A Nanobody Against a DUF4325 Domain: Learning from Successive Changes

The target is a DUF4325 domain-containing protein from Alphaproteobacteria, and the binder is a nanobody of 112 residues. Both chains are numbered sequentially from their first residue, so the nanobody numbers do not follow an antibody scheme.

Target sequence: MMMQTIDLDRLTGNGKVHNLSGHVRGLAARTEFGLDDLDTASAQVRVIVPDHVYSLSPSFVQGLFSASVKALGNNPATFFSHYEIVASELVRRQIDRAMLNITLDRDFTAN

Starting binder sequence: EVQLVESGGGLVQAGGSLRLSCVASGIDISGDYVAWYRQPPGNERDWVATILDDDTSYADSVKGRFTVSRDNAKNTLYLQMNSLEPEDTATYYCWDKKYNIWGQGTLVTVSS

Here is the predicted structure of the unmutated complex.
């Protein structure tokens, strides 16, 4: 079983960016790290948020992870079993909040 | 010692109501990301509802019928289940994300 690591420090412009925000930036990050492929693989994904990043906005997390939530069955425990988040307590809480909001945005008309 | 213990399950006719409890001991679940899951016979565990602080989220299949809540003074998570259907038959589990622990489950059987 392979463990794949993605490091969000690649998004910080040599550590100059302390806040990751924007849905479009989240989608771009998803593409850069190949998360569509990783969501279908059996390997776990370790996500490193460097200590100098103080916040991930809800929109960034949605862009990064909304498709993963759907691919993993809209199941928080399955998502967090697949994704190991290595981050400060503050940033982990921000991700948890954004993940709850992703499940709130689901469309009953499903197609 | 850390554990979550579910209770309140039983046999109920379709259209009925039940209230499940999940009591935490050895940890304080106040403000935690805590969720209810259910495992129908012969199937995998399905997510039902989550609470984080005062905000809640529900699976489509239970929205409008189930309500998750928490009593911090009793260190207890609740699931109020109304308008029960036979498809709600399952063992119900609580899960605390922070500690990655599950309760042992409480069986709910809904007869037609």
């Amino acid at each position: 079983m392979m463990m794949q690591t993605i490091d969000l420090d690649r998004l910080t412009g040599n550590g100059k960016v302390h806040n990751l925000s924007g849905h479009v930036r989240g989608l771009a990050a998803r593409t850069e790290f190949g998360l569509d492929d990783l969501d279908t693989a059996s390997a776990q994904v370790r996500v490193i948020v460097p200590d100098h990043v103080y916040s991930l906005s809800p929109s960034f997390v949605q862009g990064l992870f909304s498709a993963s939530v759907k691919a993993l069955g809209n199941n928080p425990a399955t998502f967090f079993s697949h994704y190991e988040i290595v981050a400060s307590e503050l940033v982990r809480r921000q991700i948890d909040r954004a993940m709850l909001n992703i499940t709130l945005d689901r469309d009953f008309t499903a197609n | 010692e850390v554990q979550l213990v579910e209770s309140g399950g039983g046999l109920v006719q379709a259209g009925g109501s039940l209230r499940l409890s999940c009591v935490a001991s050895g940890i304080d679940i106040s403000g935690d990301y805590v969720a209810w899951y259910r495992q129908p016979p012969g199937n995998e565990r399905d997510w039902v509802a989550t609470i984080l602080d005062d905000d809640t989220s529900y699976a489509d299949s239970v929205k409008g019928r189930f309500t998750v809540s928490r009593d911090n003074a009793k260190n207890t998570l609740y699931l109020q289940m109304n308008s029960l259907e036979p498809e709600d038959t399952a063992t119900y589990y609580c899960w605390d994300k922070k500690y990655n622990i599950w309760g042992q489950g409480t069986l709910v059987t809904v007869s037609s």

Structures and outcomes alike were computed by a structure prediction model, not measured, and real binding may differ.

In the starting model, the nanobody sat on a largely helical face of the target that mixes charged and nonpolar residues. From CDR1, the backbone of G31 hydrogen-bonded to the target's R93, and Y33 packed against P76 and D96. In CDR2, D53 formed salt bridges with R93 and R97, D55 formed another with R97, and L52 packed on D96 and R97. In CDR3, W95 covered P76 and A77, while K97 packed on F80 and paired with the target's D96. Framework residues Y37, W47 and W102 added contacts around N75, P76, A77 and T103, and D60 paired with R106.

Each candidate below was built by changing the best design so far. It replaced that design only if it was predicted to bind better.

1. The first candidate carried S57N in CDR2 and W95Y in CDR3. S57 had hydrogen-bonded to the target's T103 and packed on L104; W95 had packed on P76 and A77. Binding after S57N and W95Y was predicted to be far worse than that of the best design so far, so both changes were discarded. The model could not settle the altered loops against the target. Tyrosine offers a smaller aromatic surface than tryptophan, which may have contributed, but the two changes were not separated.

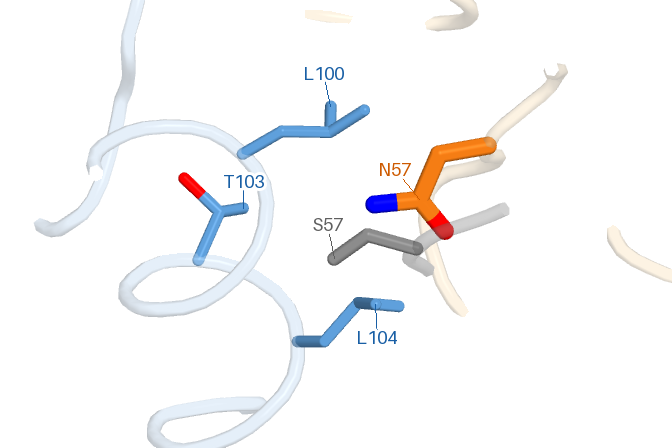
Close-up of S57N near the target's L100, T103 and L104, with the old side chain in gray, the new one in orange and the target's residues in blue. Here and below, any dashes link polar atoms that lie close in one sampled model; the text follows the consensus of the predictions, so the two can differ.

2. The next candidate combined Y58P in CDR2 with K98E in CDR3. Neither Y58 nor K98 had held a steady contact with the target. Computed for Y58P with K98E was tighter binding to the target, and both changes were carried forward. P58 now lightly touched L104, and E98 came near R92. A negative charge near an arginine is a plausible benefit, though the contacts were slight and the credit cannot be divided.

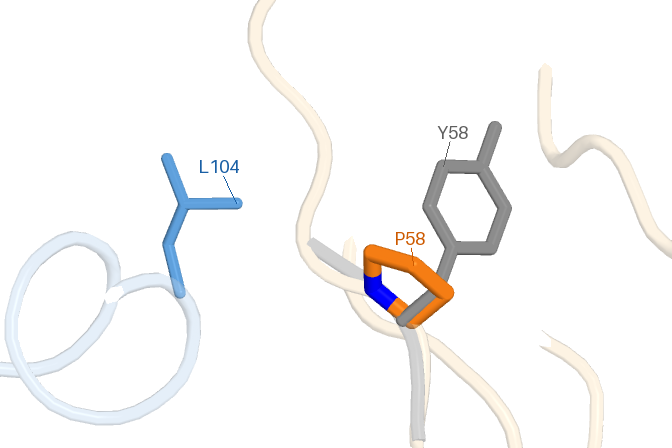
Close-up of Y58P beside the target's L104.

3. Three changes came next: D55P and P58K in CDR2, and K97R in CDR3. D55 had paired with the target's R97, P58 had brushed L104, and K97 had packed on F80 and D96 while forming a salt bridge with D96. Together, D55P, P58K and K97R seemed, by prediction, to diminish affinity greatly, and the best design so far stood. No reliable placement emerged for the new side chains. Proline cannot supply the negative charge that D55 had offered to R97, which is one likely cause among the three changes.

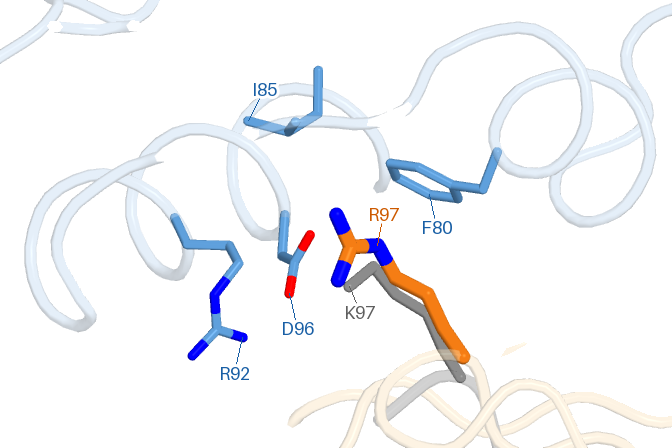
Close-up of K97R among the target's F80, I85, R92 and D96.

4. This candidate paired T50L in CDR2 with K97W in CDR3. T50 had packed on the target's L100, and K97 had joined F80 and D96 through packing and a salt bridge. With T50L and K97W, the nanobody was likely a much poorer binder than the best design so far, according to the model, and it was set aside. Its interface could not be modelled with confidence. Tryptophan has no positive charge to pair with D96, a probable part of the loss.

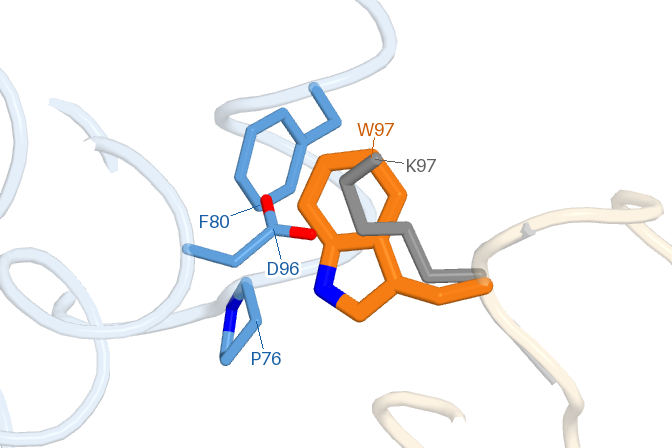
Close-up of K97W, with the variant laid onto the earlier design's pose, near the target's P76, F80 and D96.

5. Here Y33H in CDR1 was joined by L52I in CDR2. Y33 had packed on the target's P76 and D96, and L52 on D96, R97 and L100. The Y33H and L52I variant was dropped, predicted to bind the target far worse. H33 hydrogen-bonded to D96 but no longer packed on P76, while I52 packed on R93, D96 and R97 but not L100. W95 also lost its packing on P76. Reduced nonpolar contact may have mattered, but these shifts do not fully explain so large a drop.

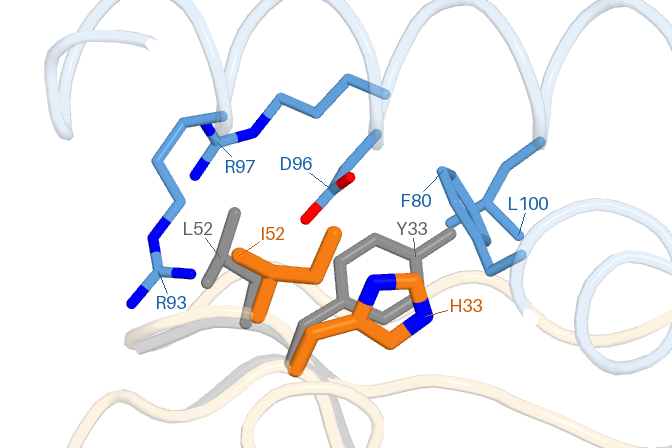
Close-up of Y33H and L52I, with the old binder laid onto the new pose, near the target's F80, R93, D96, R97 and L100.

6. Two neighboring CDR1 positions were altered, by G31E and Y33T. G31 had hydrogen-bonded to the target's R93 through its backbone, and Y33 had packed on P76 and D96. Binding after G31E and Y33T was predicted to be worse than that of the best design so far, which was therefore kept. E31 preserved the backbone hydrogen bond, whereas T33 made only a slight contact with D96. The smaller threonine side chain probably covered less of the target.

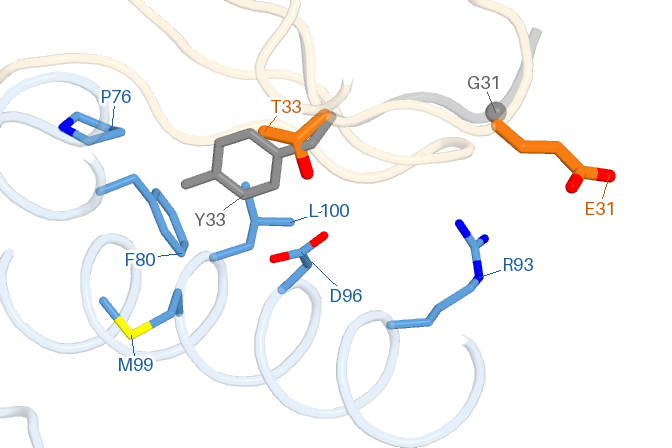
Close-up of G31E and Y33T near the target's P76, F80, R93, D96, M99 and L100.

7. Both changes in this candidate, D53H and S57G, fell in CDR2. D53 had formed salt bridges with the target's R93 and R97; S57 had packed on L100 and L104 and hydrogen-bonded to T103. Computed for D53H with S57G was essentially unaltered binding to the target, so the candidate was not adopted. H53 kept only a light contact with R97, and G57 only one with L104. New packing by the binder's Y33 and D55 on L100, and by W47 on L104, may have offset the losses.

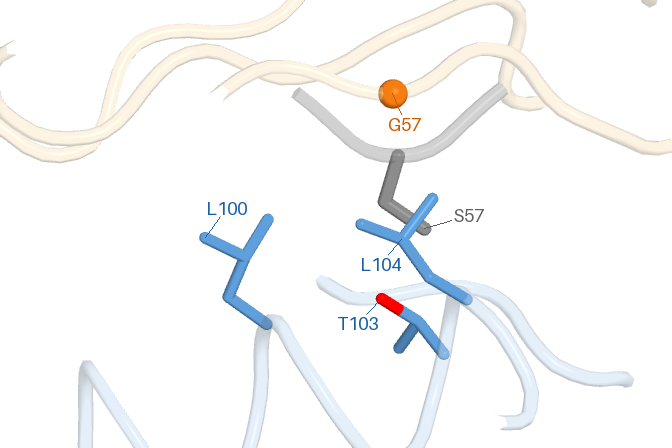
Close-up of S57G near the target's L100, T103 and L104.

8. Three changes were then combined: Y33L in CDR1, S57A in CDR2 and Y99R in CDR3. Y33 had packed on the target's P76 and D96, S57 had packed on L100 and L104 with a hydrogen bond to T103, and Y99 had lacked a steady contact. Y33L, S57A and Y99R together seemed to enhance affinity in the prediction, and all three were carried forward. L33 packed on D96, A57 kept its packing without the hydrogen bond, and R99 still made no steady contact. E98 now formed a salt bridge with R92, a plausible contributor, but no single change can be credited.

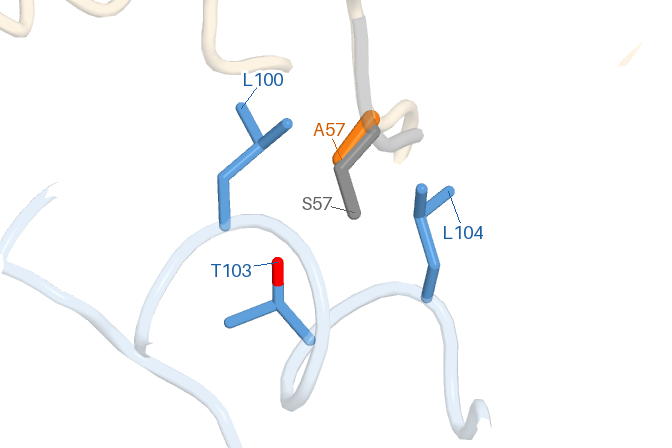
Close-up of S57A near the target's L100, T103 and L104.

9. The next candidate had L33H in CDR1 and T50W in CDR2. L33 had packed on the target's D96, and T50 on L100. With L33H and T50W, the nanobody was likely a much poorer binder than the best design so far, in the model's estimate, and neither change was kept. The model gave no dependable position for either new residue. Tryptophan is far bulkier than threonine and may not have fitted the space at position 50.

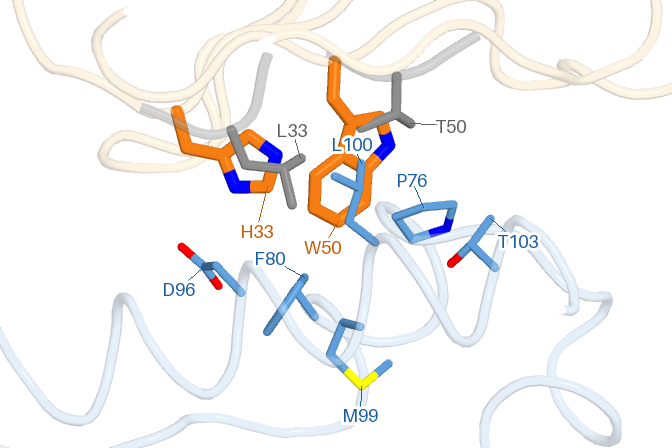
Close-up of L33H and T50W near the target's P76, F80, D96, M99, L100 and T103.

10. This candidate changed CDR2 three times, with L52G, D53Y and P58D. L52 had packed on the target's D96 and R97, D53 had formed salt bridges with R93 and R97, and P58 had lightly touched L104. The L52G, D53Y and P58D variant was dropped, predicted to bind the target far worse. Its contacts could not be assigned with confidence. Glycine has no side chain to replace the nonpolar surface of leucine, a likely cost, though not one isolated here.

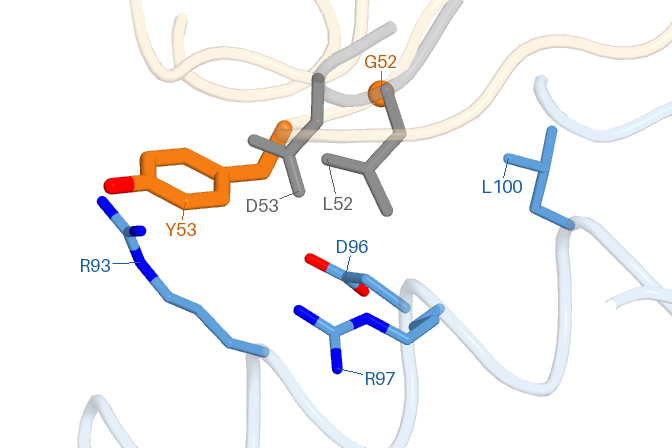
Close-up of L52G and D53Y near the target's R93, D96, R97 and L100.

11. D55P in CDR2 was tested together with E98L in CDR3. D55 had paired with the target's R97; E98 had paired with R92 while lying close to the like-charged D96. Binding after D55P and E98L was predicted to be far worse than that of the best design so far, which remained in place. P55 packed on L100, L98 had no steady contact, and D53 lost its salt bridge with R93. Removing two negative charges from a surface rich in arginine probably weakened the interface.

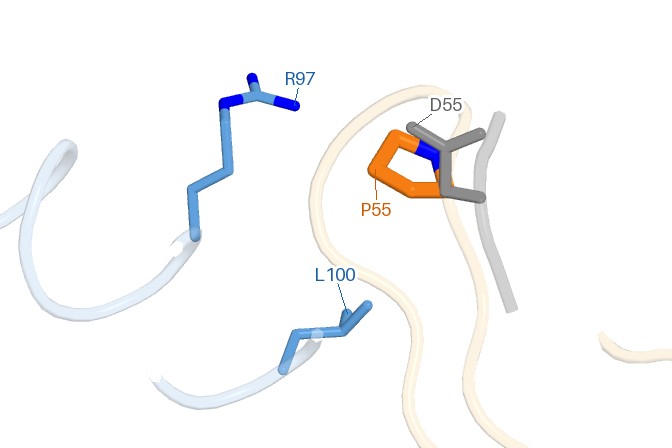
Close-up of D55P near the target's R97 and L100.

12. One change was made in each CDR: L33R, A57Y and K97H. L33 had packed on the target's D96, A57 on L100 and L104, and K97 on F80 and D96, with a salt bridge to D96. Computed for L33R, A57Y and K97H was far weaker binding to the target, and the candidate was rejected. The new side chains had no trustworthy placement. Tyrosine's bulk in place of the small alanine may have disturbed the fit, but three changes were made at once.

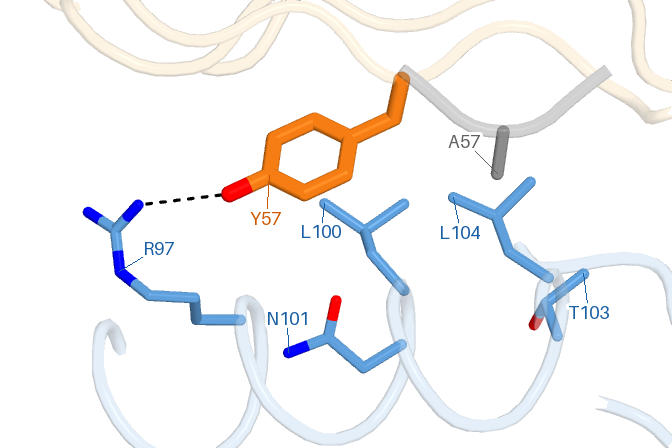
Close-up of A57Y near the target's R97, L100, N101, T103 and L104.

13. This time A57S in CDR2 accompanied E98K in CDR3. A57 had packed on the target's L100 and L104, and E98 had formed a salt bridge with R92 close to D96. A57S and E98K together seemed to leave predicted affinity intact, so the best design so far was retained. S57 hydrogen-bonded to T103 and to the backbone of T103 and L104, while K98 found a new salt bridge with the target's E89. These polar contacts may have balanced those given up.

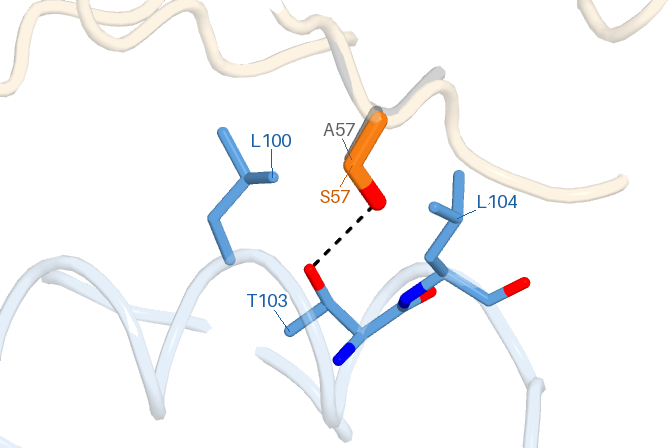
Close-up of A57S near the target's L100, T103 and L104.

14. Two CDR3 contacts were altered, through W95L and K97H. W95 had packed on the target's P76 and A77; K97 had packed on F80 and D96 and paired with D96. With W95L and K97H, the nanobody was likely a much poorer binder than the best design so far, by the model's reckoning, and it was not pursued. The altered loop had no well-defined pose. Leucine lacks tryptophan's broad aromatic surface, which is a reasonable but unisolated explanation.

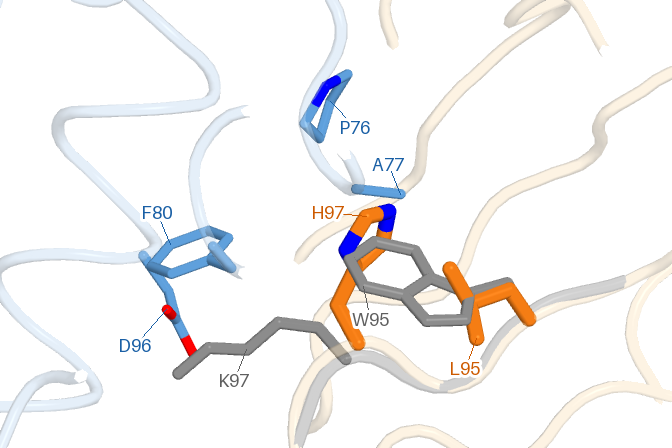
Close-up of W95L and K97H, with the variant laid onto the earlier design's pose, near the target's P76, A77, F80 and D96.

15. T56I in CDR2 was combined with R99Y in CDR3, which restored the starting residue at position 99. T56 had only lightly touched the target's L100 and L104, and R99 had made no steady contact. The T56I and R99Y variant was a keeper, predicted to bind the target better, and both changes were carried forward. I56 still made only a light contact, with L104, and Y99 made none. Elsewhere, the binder's D32 took over pairing with R93 from D53, L33 packed on P76, and W47 reached N74. The contacts do not show how the two changes produced these shifts.

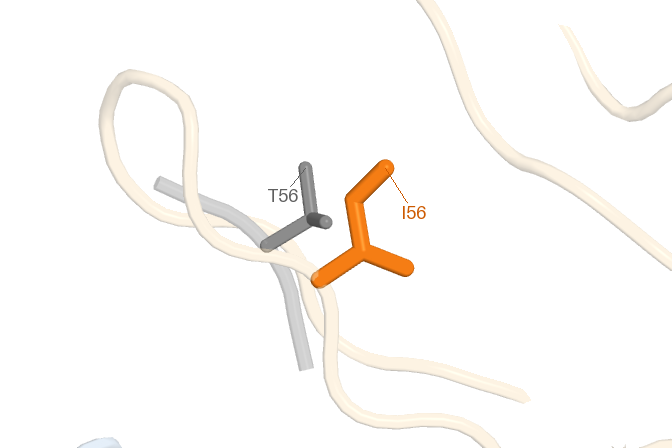
Close-up of T56I, with no target residue close enough to be drawn.

16. The next candidate joined L33Y in CDR1 to E98K in CDR3. L33 had packed on the target's P76 and D96, and E98 had paired with R92. Binding after L33Y and E98K was predicted to be worse than that of the best design so far, so neither was adopted. Y33 packed on P76, F80 and D96, but K98 had no steady contact, and D32 lost its salt bridge with R93 as D53 regained one. Loss of the negative charge facing R92 may have contributed.

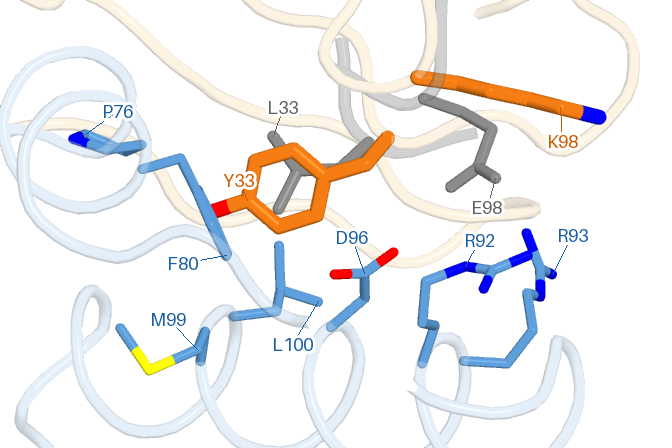
Close-up of L33Y and E98K near the target's P76, F80, R92, R93, D96, M99 and L100.

17. L33H in CDR1 was paired with E98D in CDR3. L33 had packed on the target's P76 and D96, and E98 had formed its salt bridge with R92. Computed for L33H with E98D was far weaker binding to the target, and the best design so far was kept. H33 hydrogen-bonded to D96 but lost P76, and D98 paired with R93 instead of R92. The binder's D32 lost its link to R93, and Y37 its hydrogen bond to N75. Swapping nonpolar leucine for polar histidine probably cost useful packing.

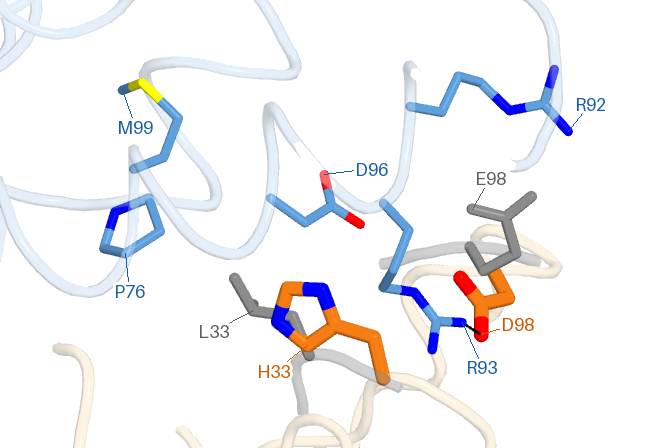
Close-up of L33H and E98D near the target's P76, R92, R93, D96 and M99.

18. This candidate carried L33S in CDR1, T50K in CDR2 and K97R in CDR3. L33 had packed on the target's P76 and D96, T50 on L100, and K97 on F80 and D96, with a salt bridge to D96. L33S, T50K and K97R together seemed, by prediction, to diminish affinity greatly, and all were discarded. No firm arrangement of the new residues was obtained. Serine is smaller and more polar than leucine, so lost packing at position 33 is one possible cause.

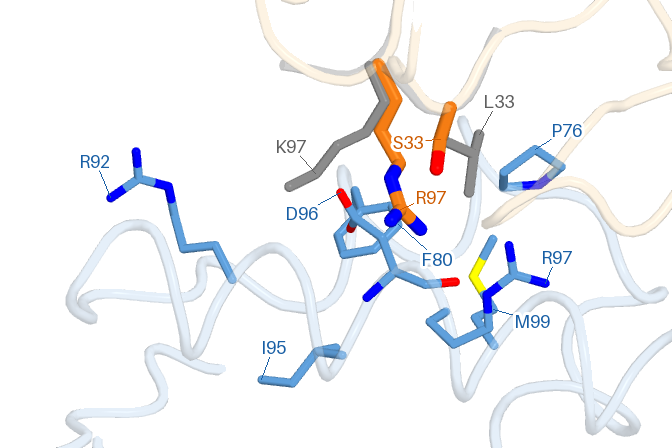
Close-up of L33S and K97R, with the variant laid onto the earlier design's pose, near the target's P76, F80, R92, I95, D96, R97 and M99.

The overall best was the candidate from paragraph 15. It differs from the start by Y33L, T56I, S57A, Y58P and K98E, and was predicted to bind far better than the starting design.

Final binder sequence: EVQLVESGGGLVQAGGSLRLSCVASGIDISGDLVAWYRQPPGNERDWVATILDDDIAPADSVKGRFTVSRDNAKNTLYLQMNSLEPEDTATYYCWDKEYNIWGQGTLVTVSS

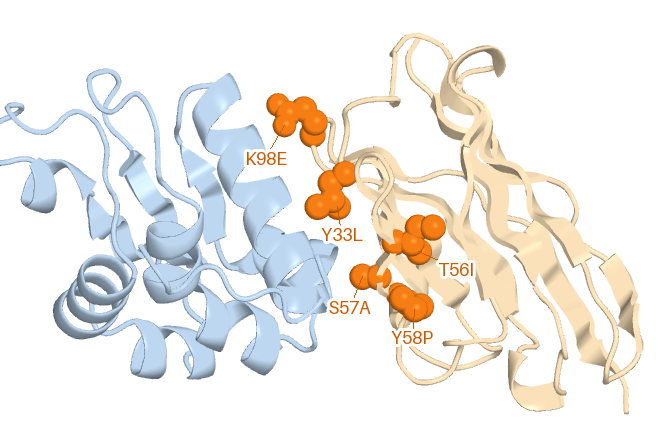
The whole final complex, with the target in pale blue, the binder in pale orange and the side chains that differ from the start shown as orange spheres.

What does this target want from a binder? The predictions favor acidic side chains in CDR2 facing its arginines. D55 pairs with R97 and R106 in the final model, and both candidates with D55P fared far worse. D53 pairs with R97, but D53H alongside S57G was roughly neutral, so that position may tolerate more. At position 98, glutamate pairs with R92; lysine was neutral in one combination and worse in another.

In CDR3, the predictions favor keeping W95 over P76 and A77, and K97 against F80 and D96. Every candidate that replaced either residue was predicted far worse, even when arginine preserved the charge at 97, though always alongside other changes. T50, beside L100, showed the same pattern with leucine, tryptophan and lysine.

At position 33, nonpolar leucine belongs to the best design, while all three candidates with histidine did much worse. At position 57, small residues seem safest: alanine, serine and glycine all appeared in candidates that held level or improved, whereas asparagine and tyrosine appeared in poor ones. L52 is best kept as a nonpolar contact. Y37, W47 and W102 were never changed, so their contacts with the region from N74 to A77 and with T103 suggest importance without testing it. Above all, most changes came in groups, and these lessons remain predictions to be tested one residue at a time.